# Substitutions in a nanobody against a FeoA-like protein

The target was a ferrous iron transporter FeoA-like domain-containing protein from Bacillota: MDRKEITLDIAATQKEMTIIGVSGSQAQKTRMLQMGFTPGTRVRIIRRAPLADPLEIKVRGTRMVLRRDECRNIRVASAE

The starting binder was a 112-residue nanobody, numbered here sequentially along its chain: EVQLVESGGGLVQAGGSLRLSCVASGITISSNIMAWYRQPPGNERDWVATIFESFKGYADSVKGRFTVSRDNAKNTLYLQMNSLEPEDTATYYCWDDENRIWGQGTLVTVSS

Backbone model:
Amino acid sequence: MDRKEITLDIAATQKEMTIIGVSGSQAQKTRMLQMGFTPGTRVRIIRRAPLADPLEIKVRGTRMVLRRDECRNIRVASAE
Amino acid sequence: EVQLVESGGGLVQAGGSLRLSCVASGITISSNIMAWYRQPPGNERDWVATIFESFKGYADSVKGRFTVSRDNAKNTLYLQMNSLEPEDTATYYCWDDENRIWGQGTLVTVSS
């Protein structure tokens, strides 16, 4: 798989991305996996707050708000 | 040298079972996010299962039929595949997400 990987915090708004994996401390990785950020899951940034933190995202049909440093730990690639 | 080596693939009839193994050498996988992927003929590589500490997650298509597990003493990752269907035919790959390393793959063919 040769798709360019980026972190979710810098993905374009309204662009659907596919989760590749999660990073960070053991606790951060466990939390993200338990929240459903598993490989193959589709995710999209809906909007950014005025200072680009936090971010509203849509994942598995659910909207949620994450801090920018949480999004840096979510690795994504283009949905295709 | 760092390697992941899968084994246990083969030809099996629908409804049957197989257990895949992935033996790691040159790295210790006990604390890593480890995963199984599969690539059906002519298709992209699809996520199957992930294990990390006590967490285990599965793709919807295999949930209830496949079980991922790990034996830390043997530095080995397993995938128990039950109730196999022809749609499970694929090359199965072991993936270490921490080190970004793939195994060479093991072919599973499920005949009807």

The site combined a helix bearing target Q26, K29, T30, L33 and Q34, a loop bearing T38 and P39, and charged residues including E5 and R75. The binder's CDR2 and I33 lay against the helix, framework W47 met the loop, and CDR3 formed salt bridges. All structures and changes in binding came from computation, not from experiment. Each round modified the best design so far, called the incumbent.

Round 1. The I33L, F52T and D97E variant was predicted to be a far worse binder than the starting design. Binder I33 had rested on target K29, F52 had covered Q26, K29, T30 and L33, and D97 had paired with R75. The variant had no reliable pose. Threonine probably covered less helix than a ring, although any of the substitutions could have contributed.

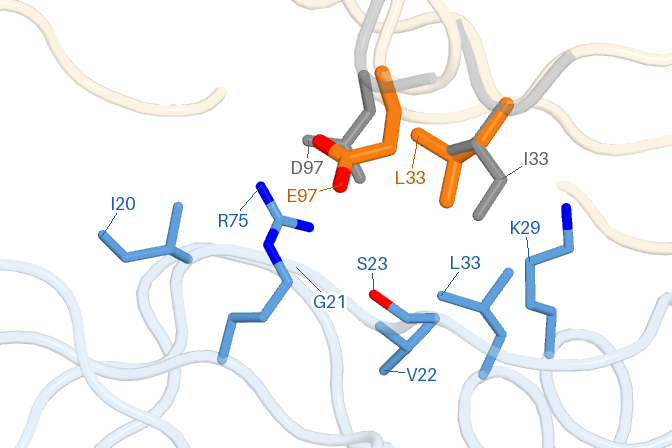
D97E and I33L are laid onto the earlier pose near target K29, L33 and R75, with old side chains gray, new ones orange and target residues blue. Only one of the repeated predictions is pictured each time, with dashes for its possible hydrogen bonds; the discussion ignores those that don't recur across predictions.

Round 2. S31A, T50I and F55W together severely impaired predicted binding. Binder S31 and T50 had only grazed target Q26 and P39, respectively, whereas F55 had packed against L33, Q34 and T38. Tryptophan may have been too bulky there, but the variant could not be placed well enough to tell.

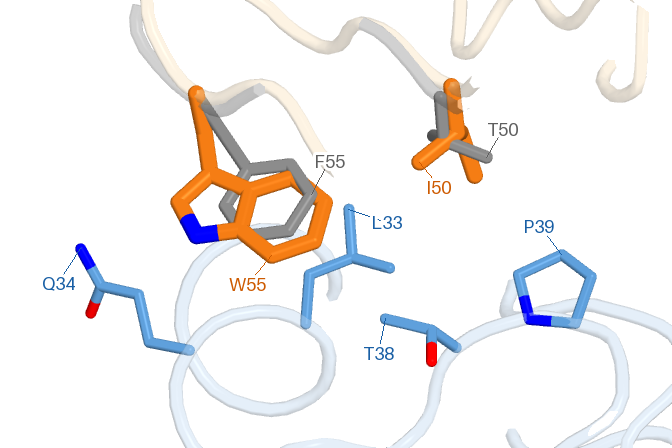
F55W and T50I are shown with target L33, Q34, T38 and P39.

Round 3. The binder bearing N32D and F55I was predicted to underperform the incumbent by a wide margin. N32, in CDR1, had made no stable contact, while F55 had spanned the target's helix and loop. Without a dependable pose, the effects of adding a charge and removing a ring remained unresolved.

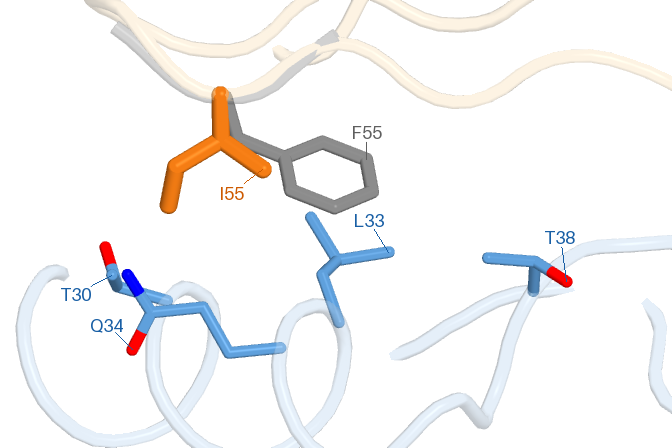
F55I is overlaid on the earlier pose beside target T30, L33, Q34 and T38.

Round 4. E53I, E98F and R100N, when placed in the incumbent, shifted predicted binding sharply for the worse. Binder E53 had hydrogen-bonded to target Q26, and E98 and R100 had formed salt bridges with target K29 and E5. No clear binding mode emerged, plausibly because both CDR3 positions had lost their charges.

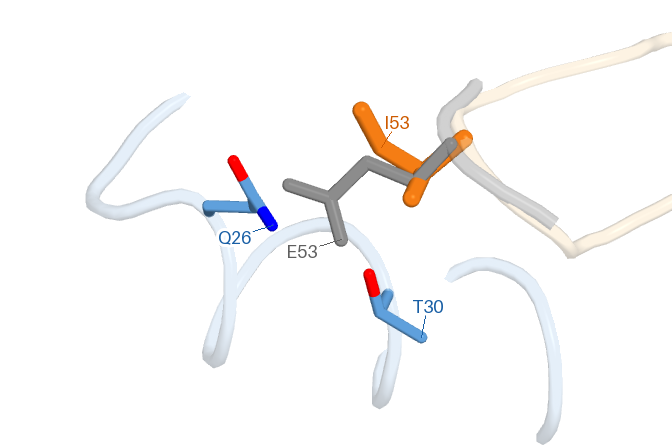
E53I is shown with target Q26 and T30.

Round 5. Compared with the incumbent, the binder carrying F52Y and E53L showed a large gain in predicted affinity. Y52 kept the ring's contacts with target Q26, K29, T30 and L33, while L53 replaced a hydrogen bond to Q26 with packing. Glutamine has methylene groups beneath its polar tip, so a hydrophobic neighbor may suit it. Neither substitution was tested alone, and both were carried forward in the new incumbent.

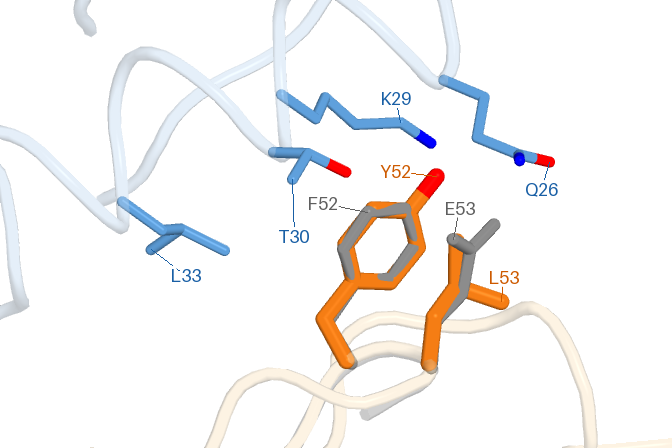
F52Y and E53L are shown against target Q26, K29, T30 and L33.

Round 6. The S31N and F55I variant was computed to be a much poorer binder than the incumbent. Binder S31 had lacked a persistent contact, and F55 had still lain on target L33, Q34 and T38. The variant's placement was uncertain, so the contacts did not establish a cause.

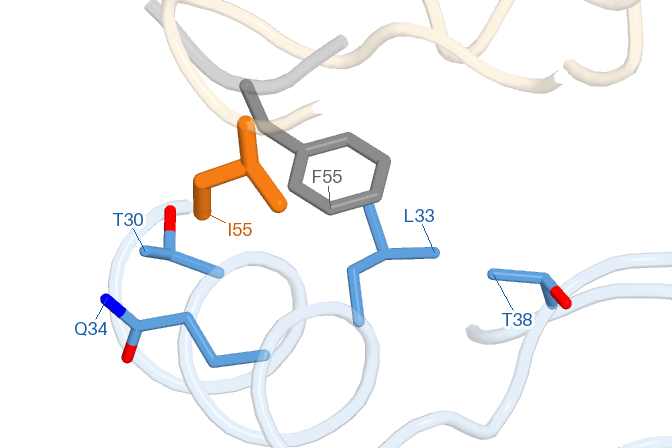
F55I appears beside target T30, L33, Q34 and T38.

Round 7. Combining I33L, Y52S and D97Y greatly weakened modelled binding. Binder I33 and Y52 had both contacted target K29 and L33, and D97 had bridged to R75. No trustworthy pose remained. Serine offers little packing surface and tyrosine lacks aspartate's charge, so two parts of the interface may have suffered at once.

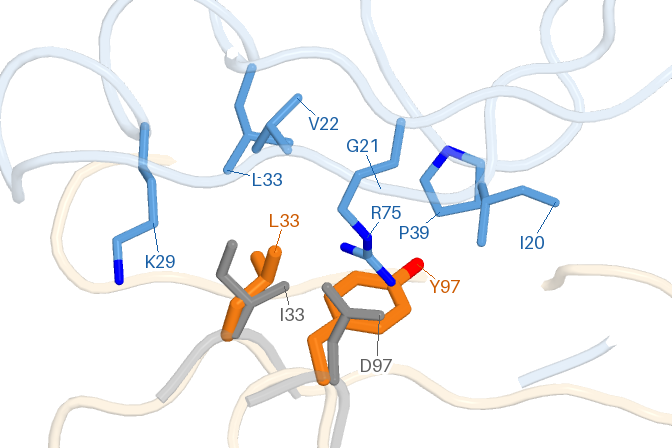
D97Y and I33L are superimposed on the earlier pose near target K29, L33 and R75.

Round 8. The binder bearing F55I, G57K and W95L outperformed the incumbent in predicted binding. Where F55 had touched target L33, Q34 and T38, I55 lay against T30 and Q34, and binder K57 now reached T38. CDR3 position 95 had no lasting contact before or after. The long lysine chain may have covered the loop surface that isoleucine vacated, which could explain why F55I fared differently in rounds 3 and 6. All three substitutions entered the incumbent.

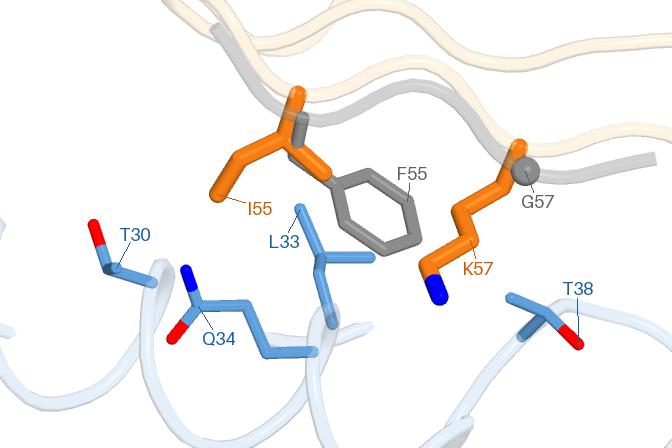
F55I and G57K are shown with target T30, L33, Q34 and T38.

Round 9. Introducing Y52F, I55L and L95W shifted predicted binding unfavorably. Binder F52 kept the tyrosine's partners and added target T30, L55 exchanged target T30 for L33 while keeping Q34, and W95 made no consistent contact. These similar contacts did not explain the loss, and the incumbent stayed.

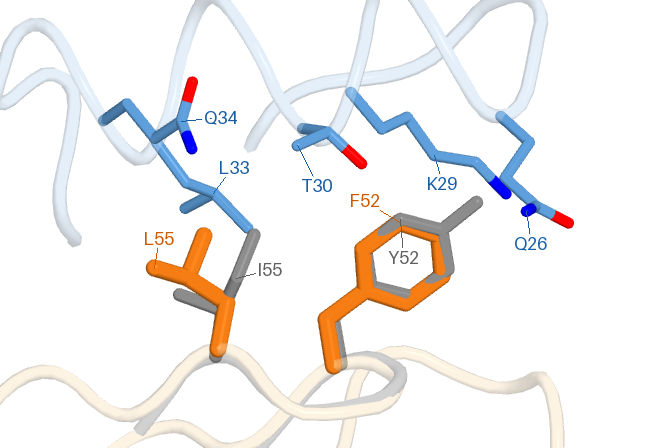
Y52F and I55L appear with target Q26, K29, T30, L33 and Q34.

Round 10. Relative to the incumbent, the binder carrying I33V and I55E showed a large loss of predicted affinity. Binder I33 had packed against target K29 and L33, and I55 against T30 and Q34. The variant had no well-defined pose. Shortening one hydrophobic side chain and charging the other may have loosened the fit to the helix.

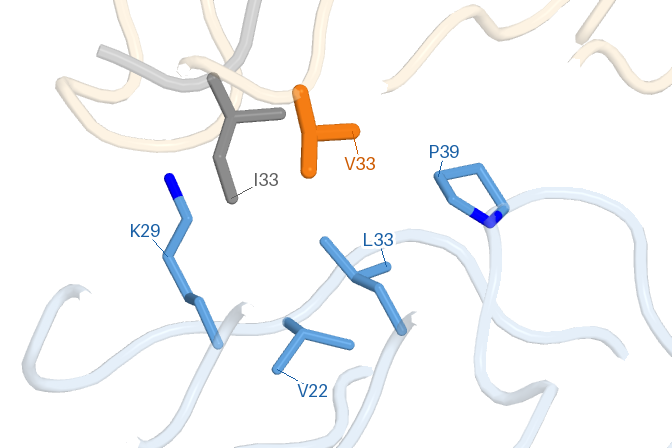
I33V is shown among target V22, K29, L33 and P39.

Round 11. The I33V, Y52R and L53R variant was predicted to bind far less well than the incumbent. All three original residues had leaned on the target helix, and their replacements could not be positioned reliably. Besides disturbing that packing, the substitutions may have brought unfavorable positive charge near target K29.

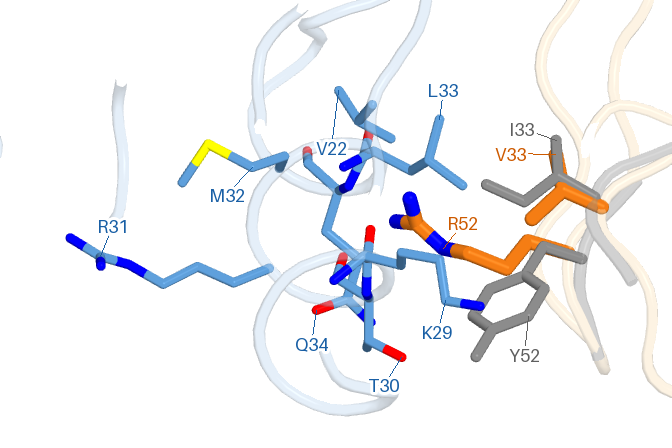
Y52R and I33V are laid onto the earlier pose near target V22, K29, T30 and L33.

Round 12. I33S and K57Y strongly impaired computed binding. Binder I33 had met target K29 and L33, and K57 had met T38. No convincing pose was found. A small polar serine probably replaced isoleucine's packing poorly, though a rigid ring at position 57 could also have mattered.

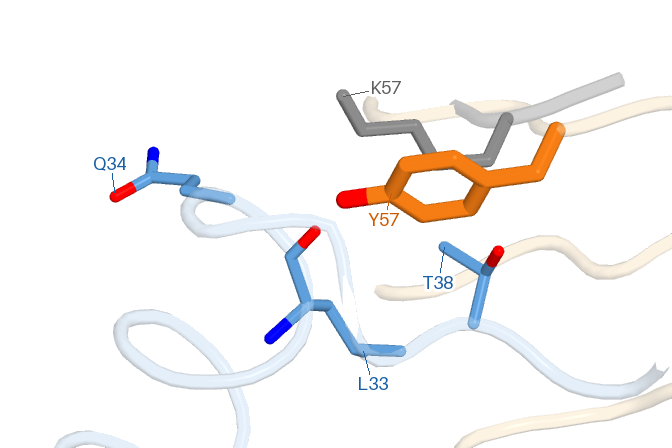
K57Y is shown beside target L33, Q34 and T38.

Round 13. The binder bearing S31L and L53V was predicted to underperform the incumbent. Binder position 31 only brushed target K29 with either side chain, but V53 scarcely reached Q26, against which L53 had packed. Valine's shorter reach was therefore the likelier cause, although it was not tested alone.

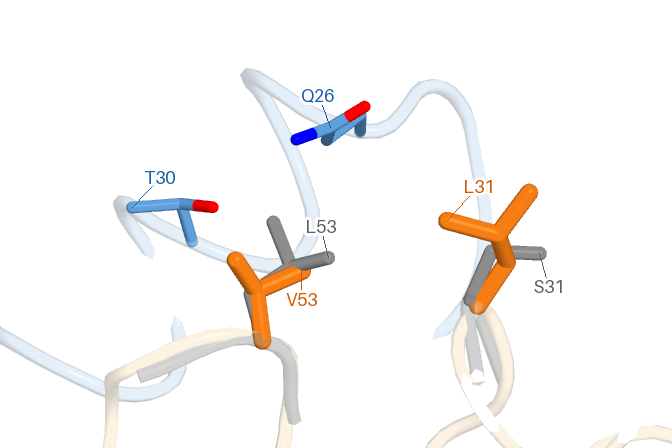
L53V and S31L appear with target Q26 and T30.

Round 14. Y52E and E98L, when placed in the incumbent, made modelled binding much less favorable. Binder Y52 had covered target Q26, K29 and L33, while E98 had both packed against K29 and paired with its charge. The pose became uncertain, suggesting that an acid at position 52 could not make up for the lost ring and salt bridge.

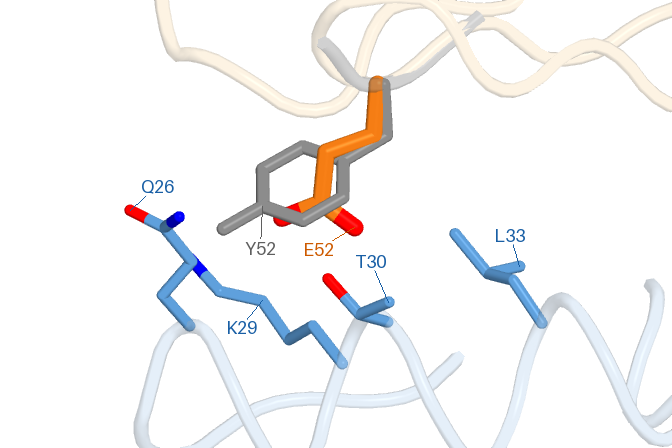
Y52E is overlaid on the earlier pose with target Q26, K29, T30 and L33.

Round 15. Against the incumbent, the binder carrying Y52H and D97H showed a steep drop in predicted affinity. Binder Y52 had sat on the helix and D97 had paired with target R75, but the variant had no credible pose. Histidine may have been too small and polar at position 52, and it offered no negative charge at 97.

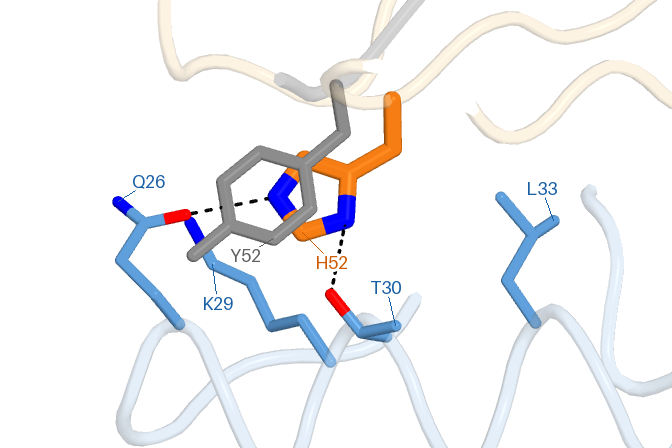
Y52H is shown with target Q26, K29, T30 and L33.

Round 16. The Y52Q, I55S and R100W variant was a far worse predicted binder than the incumbent. Binder Y52 and I55 had packed along the helix, and R100 had formed salt bridges with target D2 and E5 despite lying near the like-charged R75. The new contacts were indeterminate, but lost packing and charge pairing presumably outweighed any relief from repulsion.

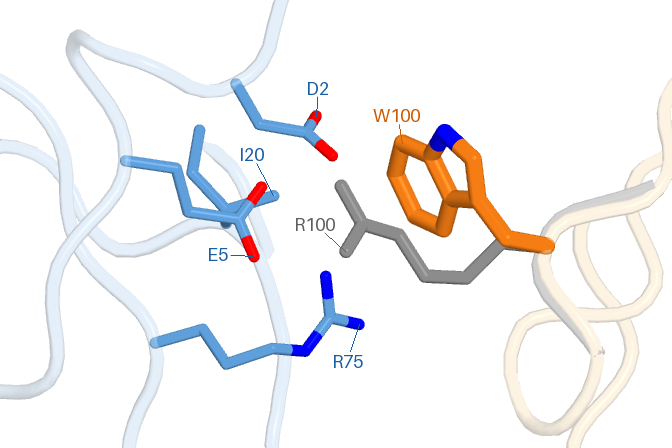
R100W is laid onto the earlier pose near target D2, E5, I20 and R75.

The best design was the round 8 variant, carrying F52Y, E53L, F55I, G57K and W95L: EVQLVESGGGLVQAGGSLRLSCVASGITISSNIMAWYRQPPGNERDWVATIYLSIKKYADSVKGRFTVSRDNAKNTLYLQMNSLEPEDTATYYCLDDENRIWGQGTLVTVSS

It was predicted to bind far better than the starting design, and its interface was modelled with moderate confidence.

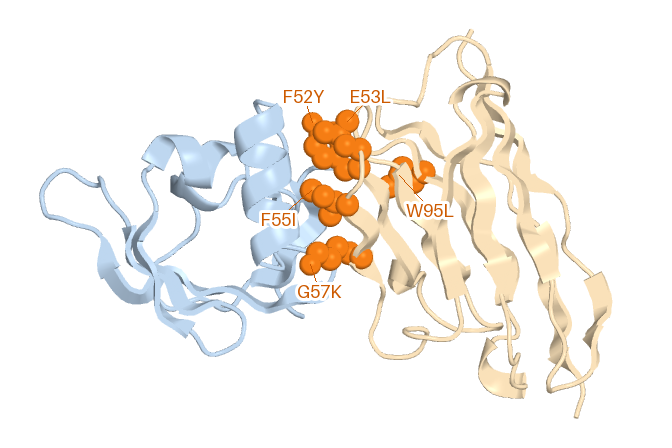
The final complex shows the target in pale blue and the binder in pale orange, with side chains that differ from the start as orange spheres.

Because substitutions always came in groups, the preferences of individual positions remained inferences. Against the target helix, the predictions favored a largely hydrophobic binder surface: isoleucine at 33, a large aromatic ring such as tyrosine at 52, and leucine's reach at 53. Isoleucine at 55 was favored in the company of K57 and L95, with K57 and framework Y37 and W47 covering the target's T38 and P39 loop.

The predictions also favored keeping the CDR3 charges: acids at binder 97 and 98 for target R75 and K29, and arginine at 100 for target D2 and E5. They disfavored combinations that removed those charges, shortened binder residue 33 or 53, or put small polar or charged side chains at 52 or 55.